# Fitting a nanobody to the helices of an acyl carrier protein

How can a binder cover exposed hydrophobic side chains when amides and charges lie right beside them? This largely helical site on an acyl carrier protein from Pseudomonadota poses that problem: burying nonpolar surface pays, but polar groups stripped of water need new partners. Every structure and change in binding described here comes from computer prediction, not from measurement.

Target: MKLALTDRQKQIVSNLRVKDAGKNTSTFDSLDAGEMTFAEIDEICGLINAEFMMEGVLPTFEPNEYGLELERLLDLINRPRLRT

Starting nanobody: AVQLQASGGGFVQPGGSLRLSCAASGFTILIASIGWFRQAPGKEREFVSAITPNGGKTYYADSVKGRFTISRDNSKNTVYLQMNSLRAEDTATYYCARSYSGNIDIDTWEDSVDVWGQGTQVTVSS

This is the structural model for those sequences.
């Protein structure tokens, strides 16, 4: 099932791919194709968790606007796993 | 590895109190909803309480509202369930759960849970 990402969400995914520096190329390719395995979903969710802690949270541990975008993206990307 | 570790269960007399802990590892609770379910022998697992990442909004089953309080300590990556005025019907195994969905519908939120902790037993008996 193909994920229905907004233009902004596609931009965030592109940023994550660049920051990953080629370490997970096949996982990002699977994401673009909408055919991620559970392991690939876990990898992307891990990358979003890391990005959230680096860029998406204020010093007070509250999410900034980017952090809220990351939360929504994480929810969407993880949904295929929930139809077990 | 993503894990939830539930603890704090025990034996208590009716009217007593217990505090359950759910320690998370492998992810930040700041981006996730964390909740508690319970299951008594011979009964279906039921929602107890949940807390969302954004704003820390809290939700309670009607049967525990006013008696239980869910909270989190972000620096310890841990969620707590303070259980006061305990009754015999609160006897159950309590499970903590993670969902990346911030939409808490008491009847359906369980469908969004993707990580379960091991249970901790709470027994309320005179």
């Amino acid at each position: 099932m193909k994920l229905a990402l907004t233009d902004r969400q596609k931009q965030i995914v592109s940023n994550l791919r660049v920051k990953d520096a080629g370490k997970n190329t096949s996982t990002f390719d699977s994401l673009d194709a909408g055919e991620m395995t559970f392991a690939e979903i876990d990898e992307i969710c891990g990358l979003i968790n890391a990005e959230f802690m680096m860029e998406g949270v204020l010093p007070t541990f509250e999410p900034n606007e980017y952090g809220l975008e990351l939360e929504r993206l994480l929810d969407l990307i993880n949904r295929p796993r929930l139809r077990t | 590895a993503v894990q939830l570790q539930a603890s704090g269960g025990g034996f208590v007399q009716p009217g007593g109190s217990l505090r359950l802990s759910c320690a998370a590892s492998g992810f930040t609770i700041l981006i996730a909803s964390i909740g508690w379910f319970r299951q008594a022998p011979g009964k279906e697992r039921e929602f107890v309480s949940a807390i969302t990442p954004n704003g820390g909004k809290t939700y309670y089953a009607d049967s525990v509202k006013g008696r239980f309080t869910i909270s989190r300590d972000n620096s310890k990556n841990t969620v707590y369930l303070q259980m006061n005025s305990l009754r015999a019907e609160d006897t159950a195994t309590y499970y903590c759960a993670r969902s990346y969905s911030g939409n808490i519908d008491i009847d359906t939120w369980e469908d969004s849970v993707d990580v379960w902790g091991q249970g901790t037993q709470v027994t309320v008996s005179s």

Numbering is sequential along each chain, not an antibody scheme. Each mutant carries replacements in the template, the best nanobody so far.

Initially, the nanobody's first binding loop, CDR1, covers target Asn49, Phe52, Met53 and Phe61. CDR2 meets target Leu68 and Glu71, while CDR3 reaches target Asn49, Leu74, Asn78 and Leu82.

## The three loops

Q: What do Leu30Phe, Asn54Val, Tyr100Ser and Ser101Asn do together?

A: The mutant ranks lower. In the template, Leu30 lies against target Phe52, Met53 and Phe61, and Tyr100 hydrogen-bonds to target Asn49. Serine probably lacks that reach, but the mutant cannot be placed reliably, and no single replacement can be blamed.

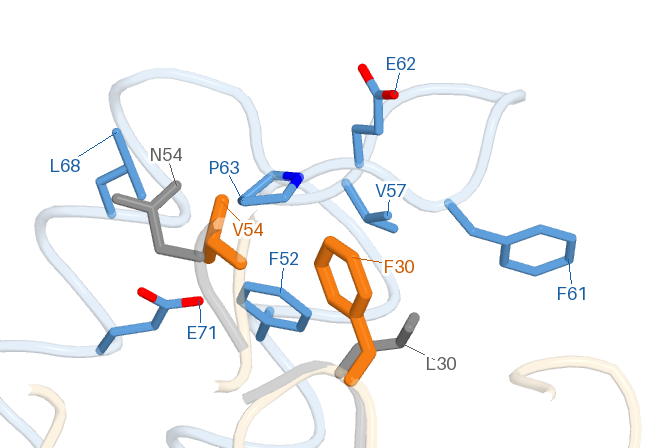
Asn54Val and Leu30Phe are overlaid on the template's pose near target Phe52, Phe61 and Leu68, with old side chains gray, new ones orange and target residues blue. Here and below, any dashes link polar atoms that lie close in one sampled model; the text follows the consensus of the predictions, so the two can differ.

Q: What about Leu30Pro, Pro53Val, Ser101Arg and Asp114Ser?

A: The predicted effect is negative, with no dependable binding geometry. Pro53 rests against target Glu71 in the template, and Asp114 hydrogen-bonds to target Asn78. Adding one proline and removing another may reshape two loops.

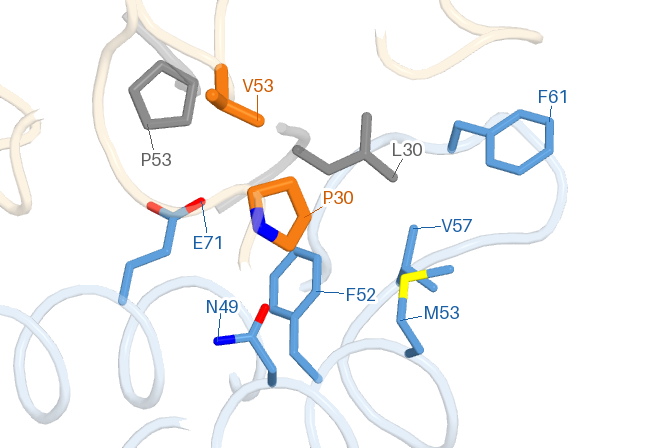
Leu30Pro and Pro53Val are overlaid on the template's pose near target Phe52, Phe61 and Glu71.

Q: How do Ile31Leu, Tyr100Trp, Ser101Ile and Ser112Thr fare?

A: They bring a predicted gain and enter the template. The nanobody shifts, and Trp100 trades tyrosine's hydrogen bond for broad contact with target Asp42, Cys45, Gly46 and Asn49, while its backbone bonds to target Asn78. Where Ser101 only grazed target Asp75, Ile101 meets target Asn78, Arg81 and Leu82. Leu31 keeps its predecessor's neighbours, and Thr112 is peripheral. Greater burial by CDR3 plausibly helps, though no replacement is isolated.

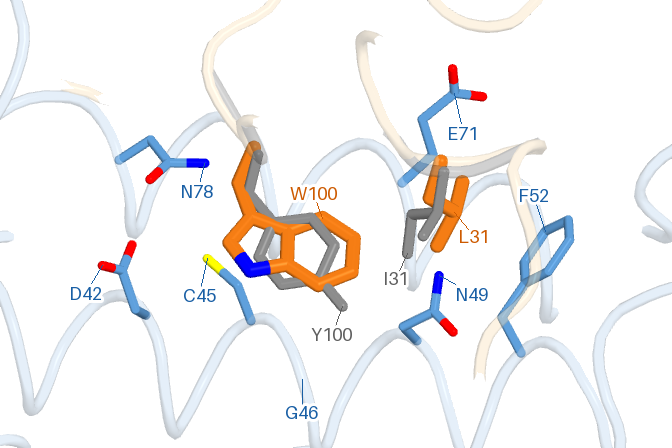
Tyr100Trp and Ile31Leu appear near target Cys45, Asn49 and Phe52, with the old binder overlaid on the new pose.

Q: What follows from Asn54Phe with Ile101Tyr?

A: A large predicted loss follows, with no trustworthy placement. Phenylalanine cannot make the hydrogen bond that Asn54 now offers target Glu71, and tyrosine may crowd the space Ile101 occupies.

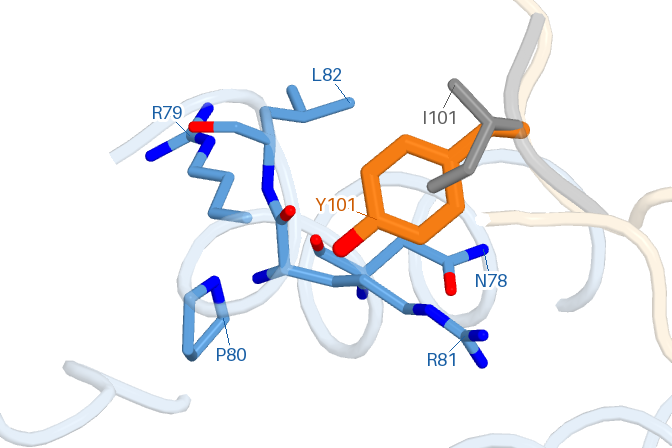
Ile101Tyr is overlaid on the template's pose beside target Asn78, Arg81 and Leu82.

Q: And if Ile101Tyr comes with Phe27Met instead?

A: This mutant also ranks far lower, its position uncertain. Phe27 only brushes target Asn49 and Met53, so suspicion falls on the shared tyrosine, although neither mutant tests it alone.

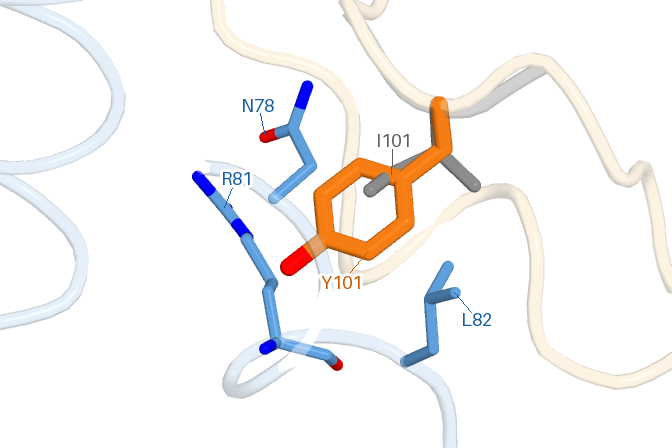
Ile101Tyr is again overlaid on the template's pose near target Asn78, Arg81 and Leu82.

## CDR1 and CDR3

Q: What happens with Phe27Pro and Thr28Val?

A: The pair is predicted to be very harmful, and no convincing complex emerges. Thr28 touches target Met53 and hydrogen-bonds through its backbone to target Asn49; a neighbouring proline could distort that arrangement.

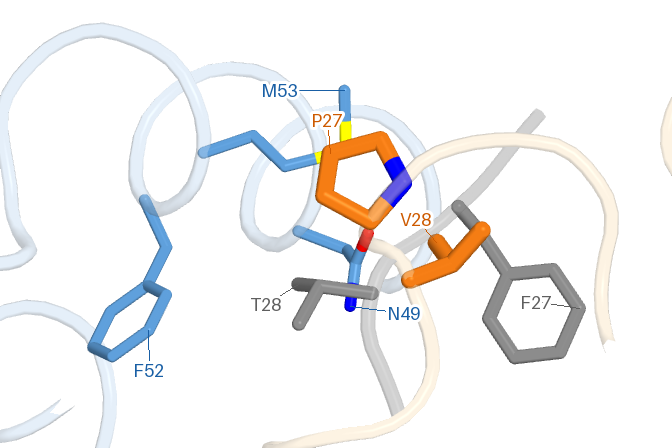
Thr28Val and Phe27Pro are overlaid on the template's pose near target Asn49, Phe52 and Met53.

Q: Where do Ile101Leu and Gly102Ile leave us?

A: The mutant ranks higher and becomes the template. Leu101 retains isoleucine's partners, while Ile102 reaches target Asp75, where glycine had no lasting contact. In CDR1, Leu30 gains target Val57, and the Leu31 backbone bonds to target Asn49. Together the replacements seem to seat both loops better.

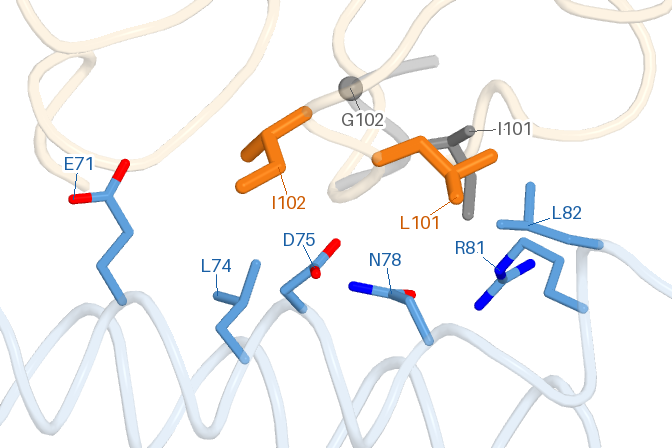
Ile101Leu and Gly102Ile are shown with target Asp75, Asn78, Arg81 and Leu82.

Q: What of Phe27Lys, Leu30Tyr, Asn54Tyr and Trp100Tyr?

A: The predicted effect is strongly negative, leaving the new contacts unknown. Tyrosine may cover less of the target helix than Trp100 and fit less well than Leu30 among target Phe52, Val57 and Phe61.

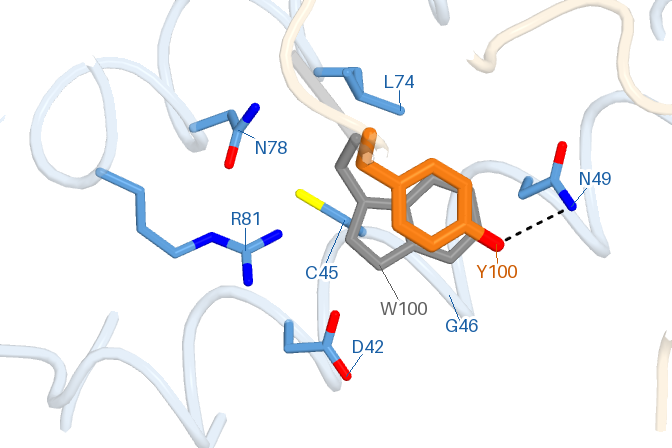
Trp100Tyr is shown with target Asp42, Cys45, Gly46 and Asn49.

Q: How does the template respond to Thr28Asn and Asp114Arg?

A: It suffers a large predicted loss. Asp114 sits near the like-charged target Asp42, so arginine looks attractive, yet the mutant finds no reliable orientation. Charge alone does not explain this, and replacing Thr28 beside target Met53 may contribute.

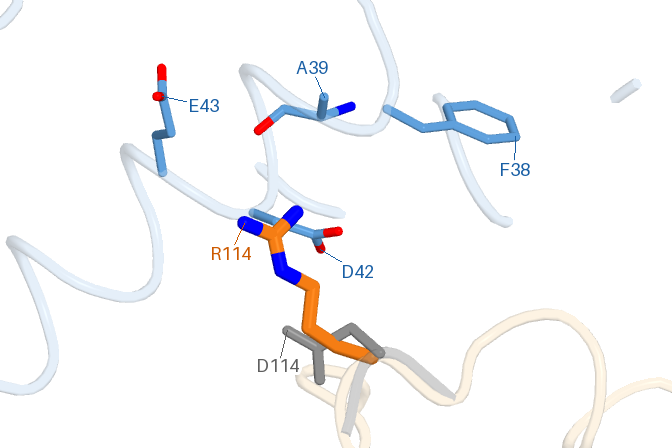
Asp114Arg is overlaid on the template's pose near target Asp42 and Glu43.

Q: What comes of Leu101Phe and Ile102Gln?

A: The mutant ranks far lower. Phe101 keeps target Arg81 and Leu82 but loses Asn78, and residue 102 moves from target Asp75 to Leu74. Thr112 gains a backbone bond to target Arg81, but Leu31 loses its bond to target Asn49. Aliphatic side chains appear to fit this stretch better.

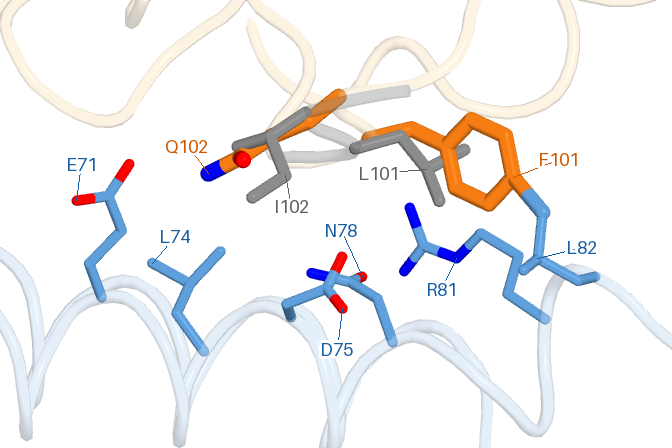
Leu101Phe and Ile102Gln are shown with target Leu74, Asp75, Asn78 and Leu82.

Q: Suppose we make Leu30Val and Leu31Pro?

A: They are predicted to be very harmful, and the docking becomes uncertain. Both template leucines contact target Phe52. Valine has less reach, and proline lacks a backbone NH, which may cost the bond to target Asn49.

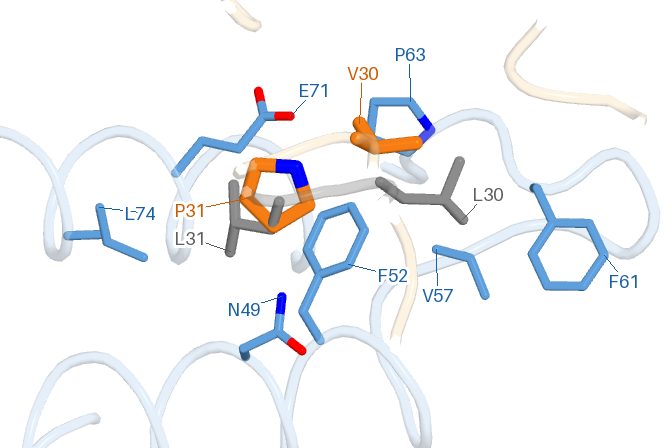
Leu31Pro and Leu30Val are shown with target Asn49, Phe52, Val57 and Phe61.

Q: What do Leu30Asn and Leu101Ser bring?

A: They bring a large predicted loss. The nanobody shifts, with Asn30 merely skimming target Met53 and Ser101 skimming target Leu74 and Asp75. The nanobody's framework residues Asn74 and Ser75 leave target Phe61. Two hydrophobic anchors have probably gone at once.

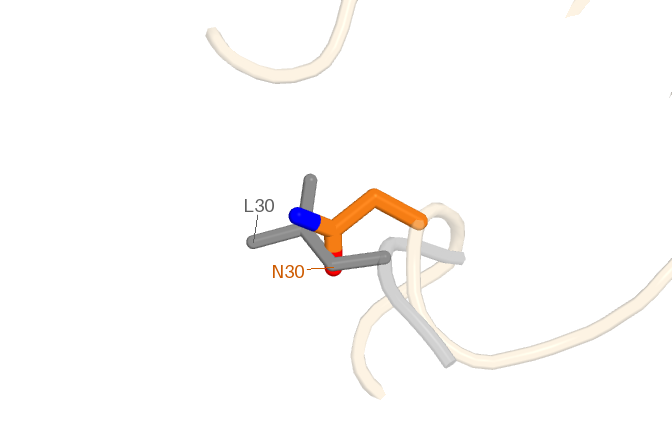
Leu30Asn is shown with the old binder overlaid on the new pose.

Q: How about Leu31Ile with Thr112Leu?

A: The predicted effect is strongly negative. Ile31 keeps the same neighbours but loses the backbone bond to target Asn49, while Leu112, like threonine, contacts target Arg81. Asn54 also loses its bond to target Glu71, and Leu101 its contact with target Arg81. Branching nearer the backbone at 31 may unsettle CDR1, though Leu112 could share responsibility.

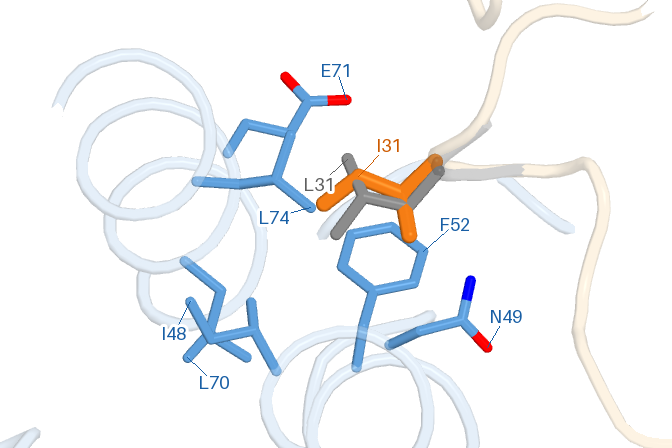
Leu31Ile is shown with target Asn49, Phe52, Glu71 and Leu74.

## The rim and its neighbours

Q: What is the effect of Asp107Pro and Asp111Ser?

A: They are predicted to be helpful and join the template. Neither position steadily touches the target before or after, yet Ile102 gains target Leu74 and Asn103 hydrogen-bonds to target Asp75. The effect is presumably indirect, through loop shape or less negative charge near an acidic surface.

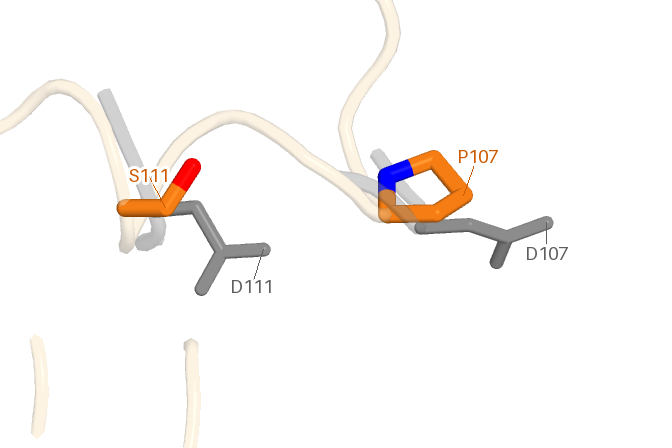
Asp107Pro and Asp111Ser are shown, with no target residue close enough to draw.

Q: How do Phe27Asp, Ala32Leu, Asn54Tyr and Trp100His perform?

A: The mutant ranks far lower and has no credible placement. Positions 27, 32 and 54 touch the target only lightly, but Trp100 now also hydrogen-bonds to the backbone of target Asp42. Losing its broad ring is a likely, unisolated cause.

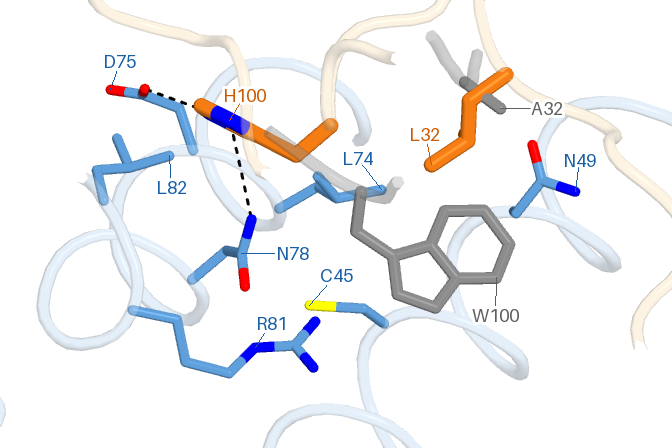
Trp100His and Ala32Leu are shown with target Cys45, Asn49, Leu74 and Asn78.

Q: What results from Phe27Ile and Asp114Gln?

A: A large predicted loss results, with the binding geometry unresolved. The old contacts offer little explanation: Phe27 hardly meets the target, and glutamine should ease repulsion from target Asp42. Either original residue might support the nanobody's own loops.

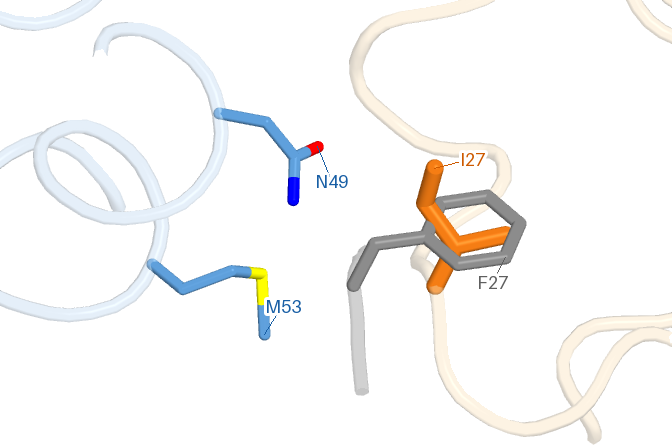
Phe27Ile is shown with target Asn49 and Met53.

## The whole interface

The best design ranks far higher than the start and has a confidently predicted interface. It carries Ile31Leu, Tyr100Trp, Ser101Leu, Gly102Ile, Asp107Pro, Asp111Ser and Ser112Thr.

Final nanobody: AVQLQASGGGFVQPGGSLRLSCAASGFTILLASIGWFRQAPGKEREFVSAITPNGGKTYYADSVKGRFTISRDNSKNTVYLQMNSLRAEDTATYYCARSWLINIDIPTWESTVDVWGQGTQVTVSS

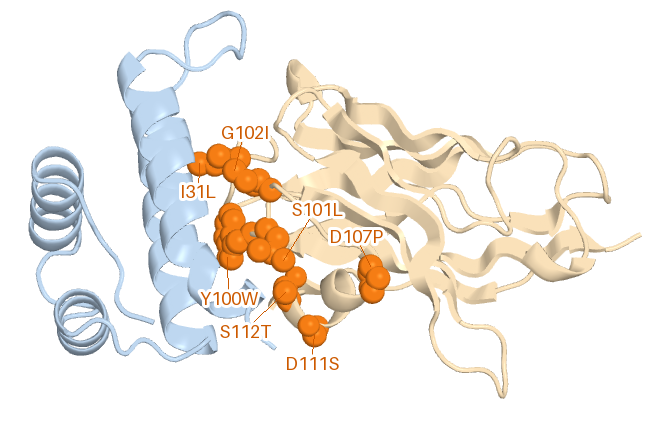
The final complex shows the target in pale blue and the binder in pale orange, with side chains that differ from the start as orange spheres.

The predictions favor two hydrophobic anchors supported by hydrogen bonds. In CDR1, leucines at 30 and 31 cover the patch around target Phe52, while the backbones of Thr28 and Leu31 bond to target Asn49. In CDR3, tryptophan at 100 spans the target helix from Asp42 to Asn49, and aliphatic residues at 101 and 102 meet target Leu82 and Leu74. Polar Asn103 partners target Asp75, apparently helped by proline at 107 and serine at 111 together.

The predictions argue against prolines in CDR1, small or polar residues at 30 and 101, aromatics at 101 and smaller rings at 100. They also favor keeping Phe27, Asn54 and Asp114, however dispensable their contacts look. Each warning rests on combined replacements, so none is established for one position alone.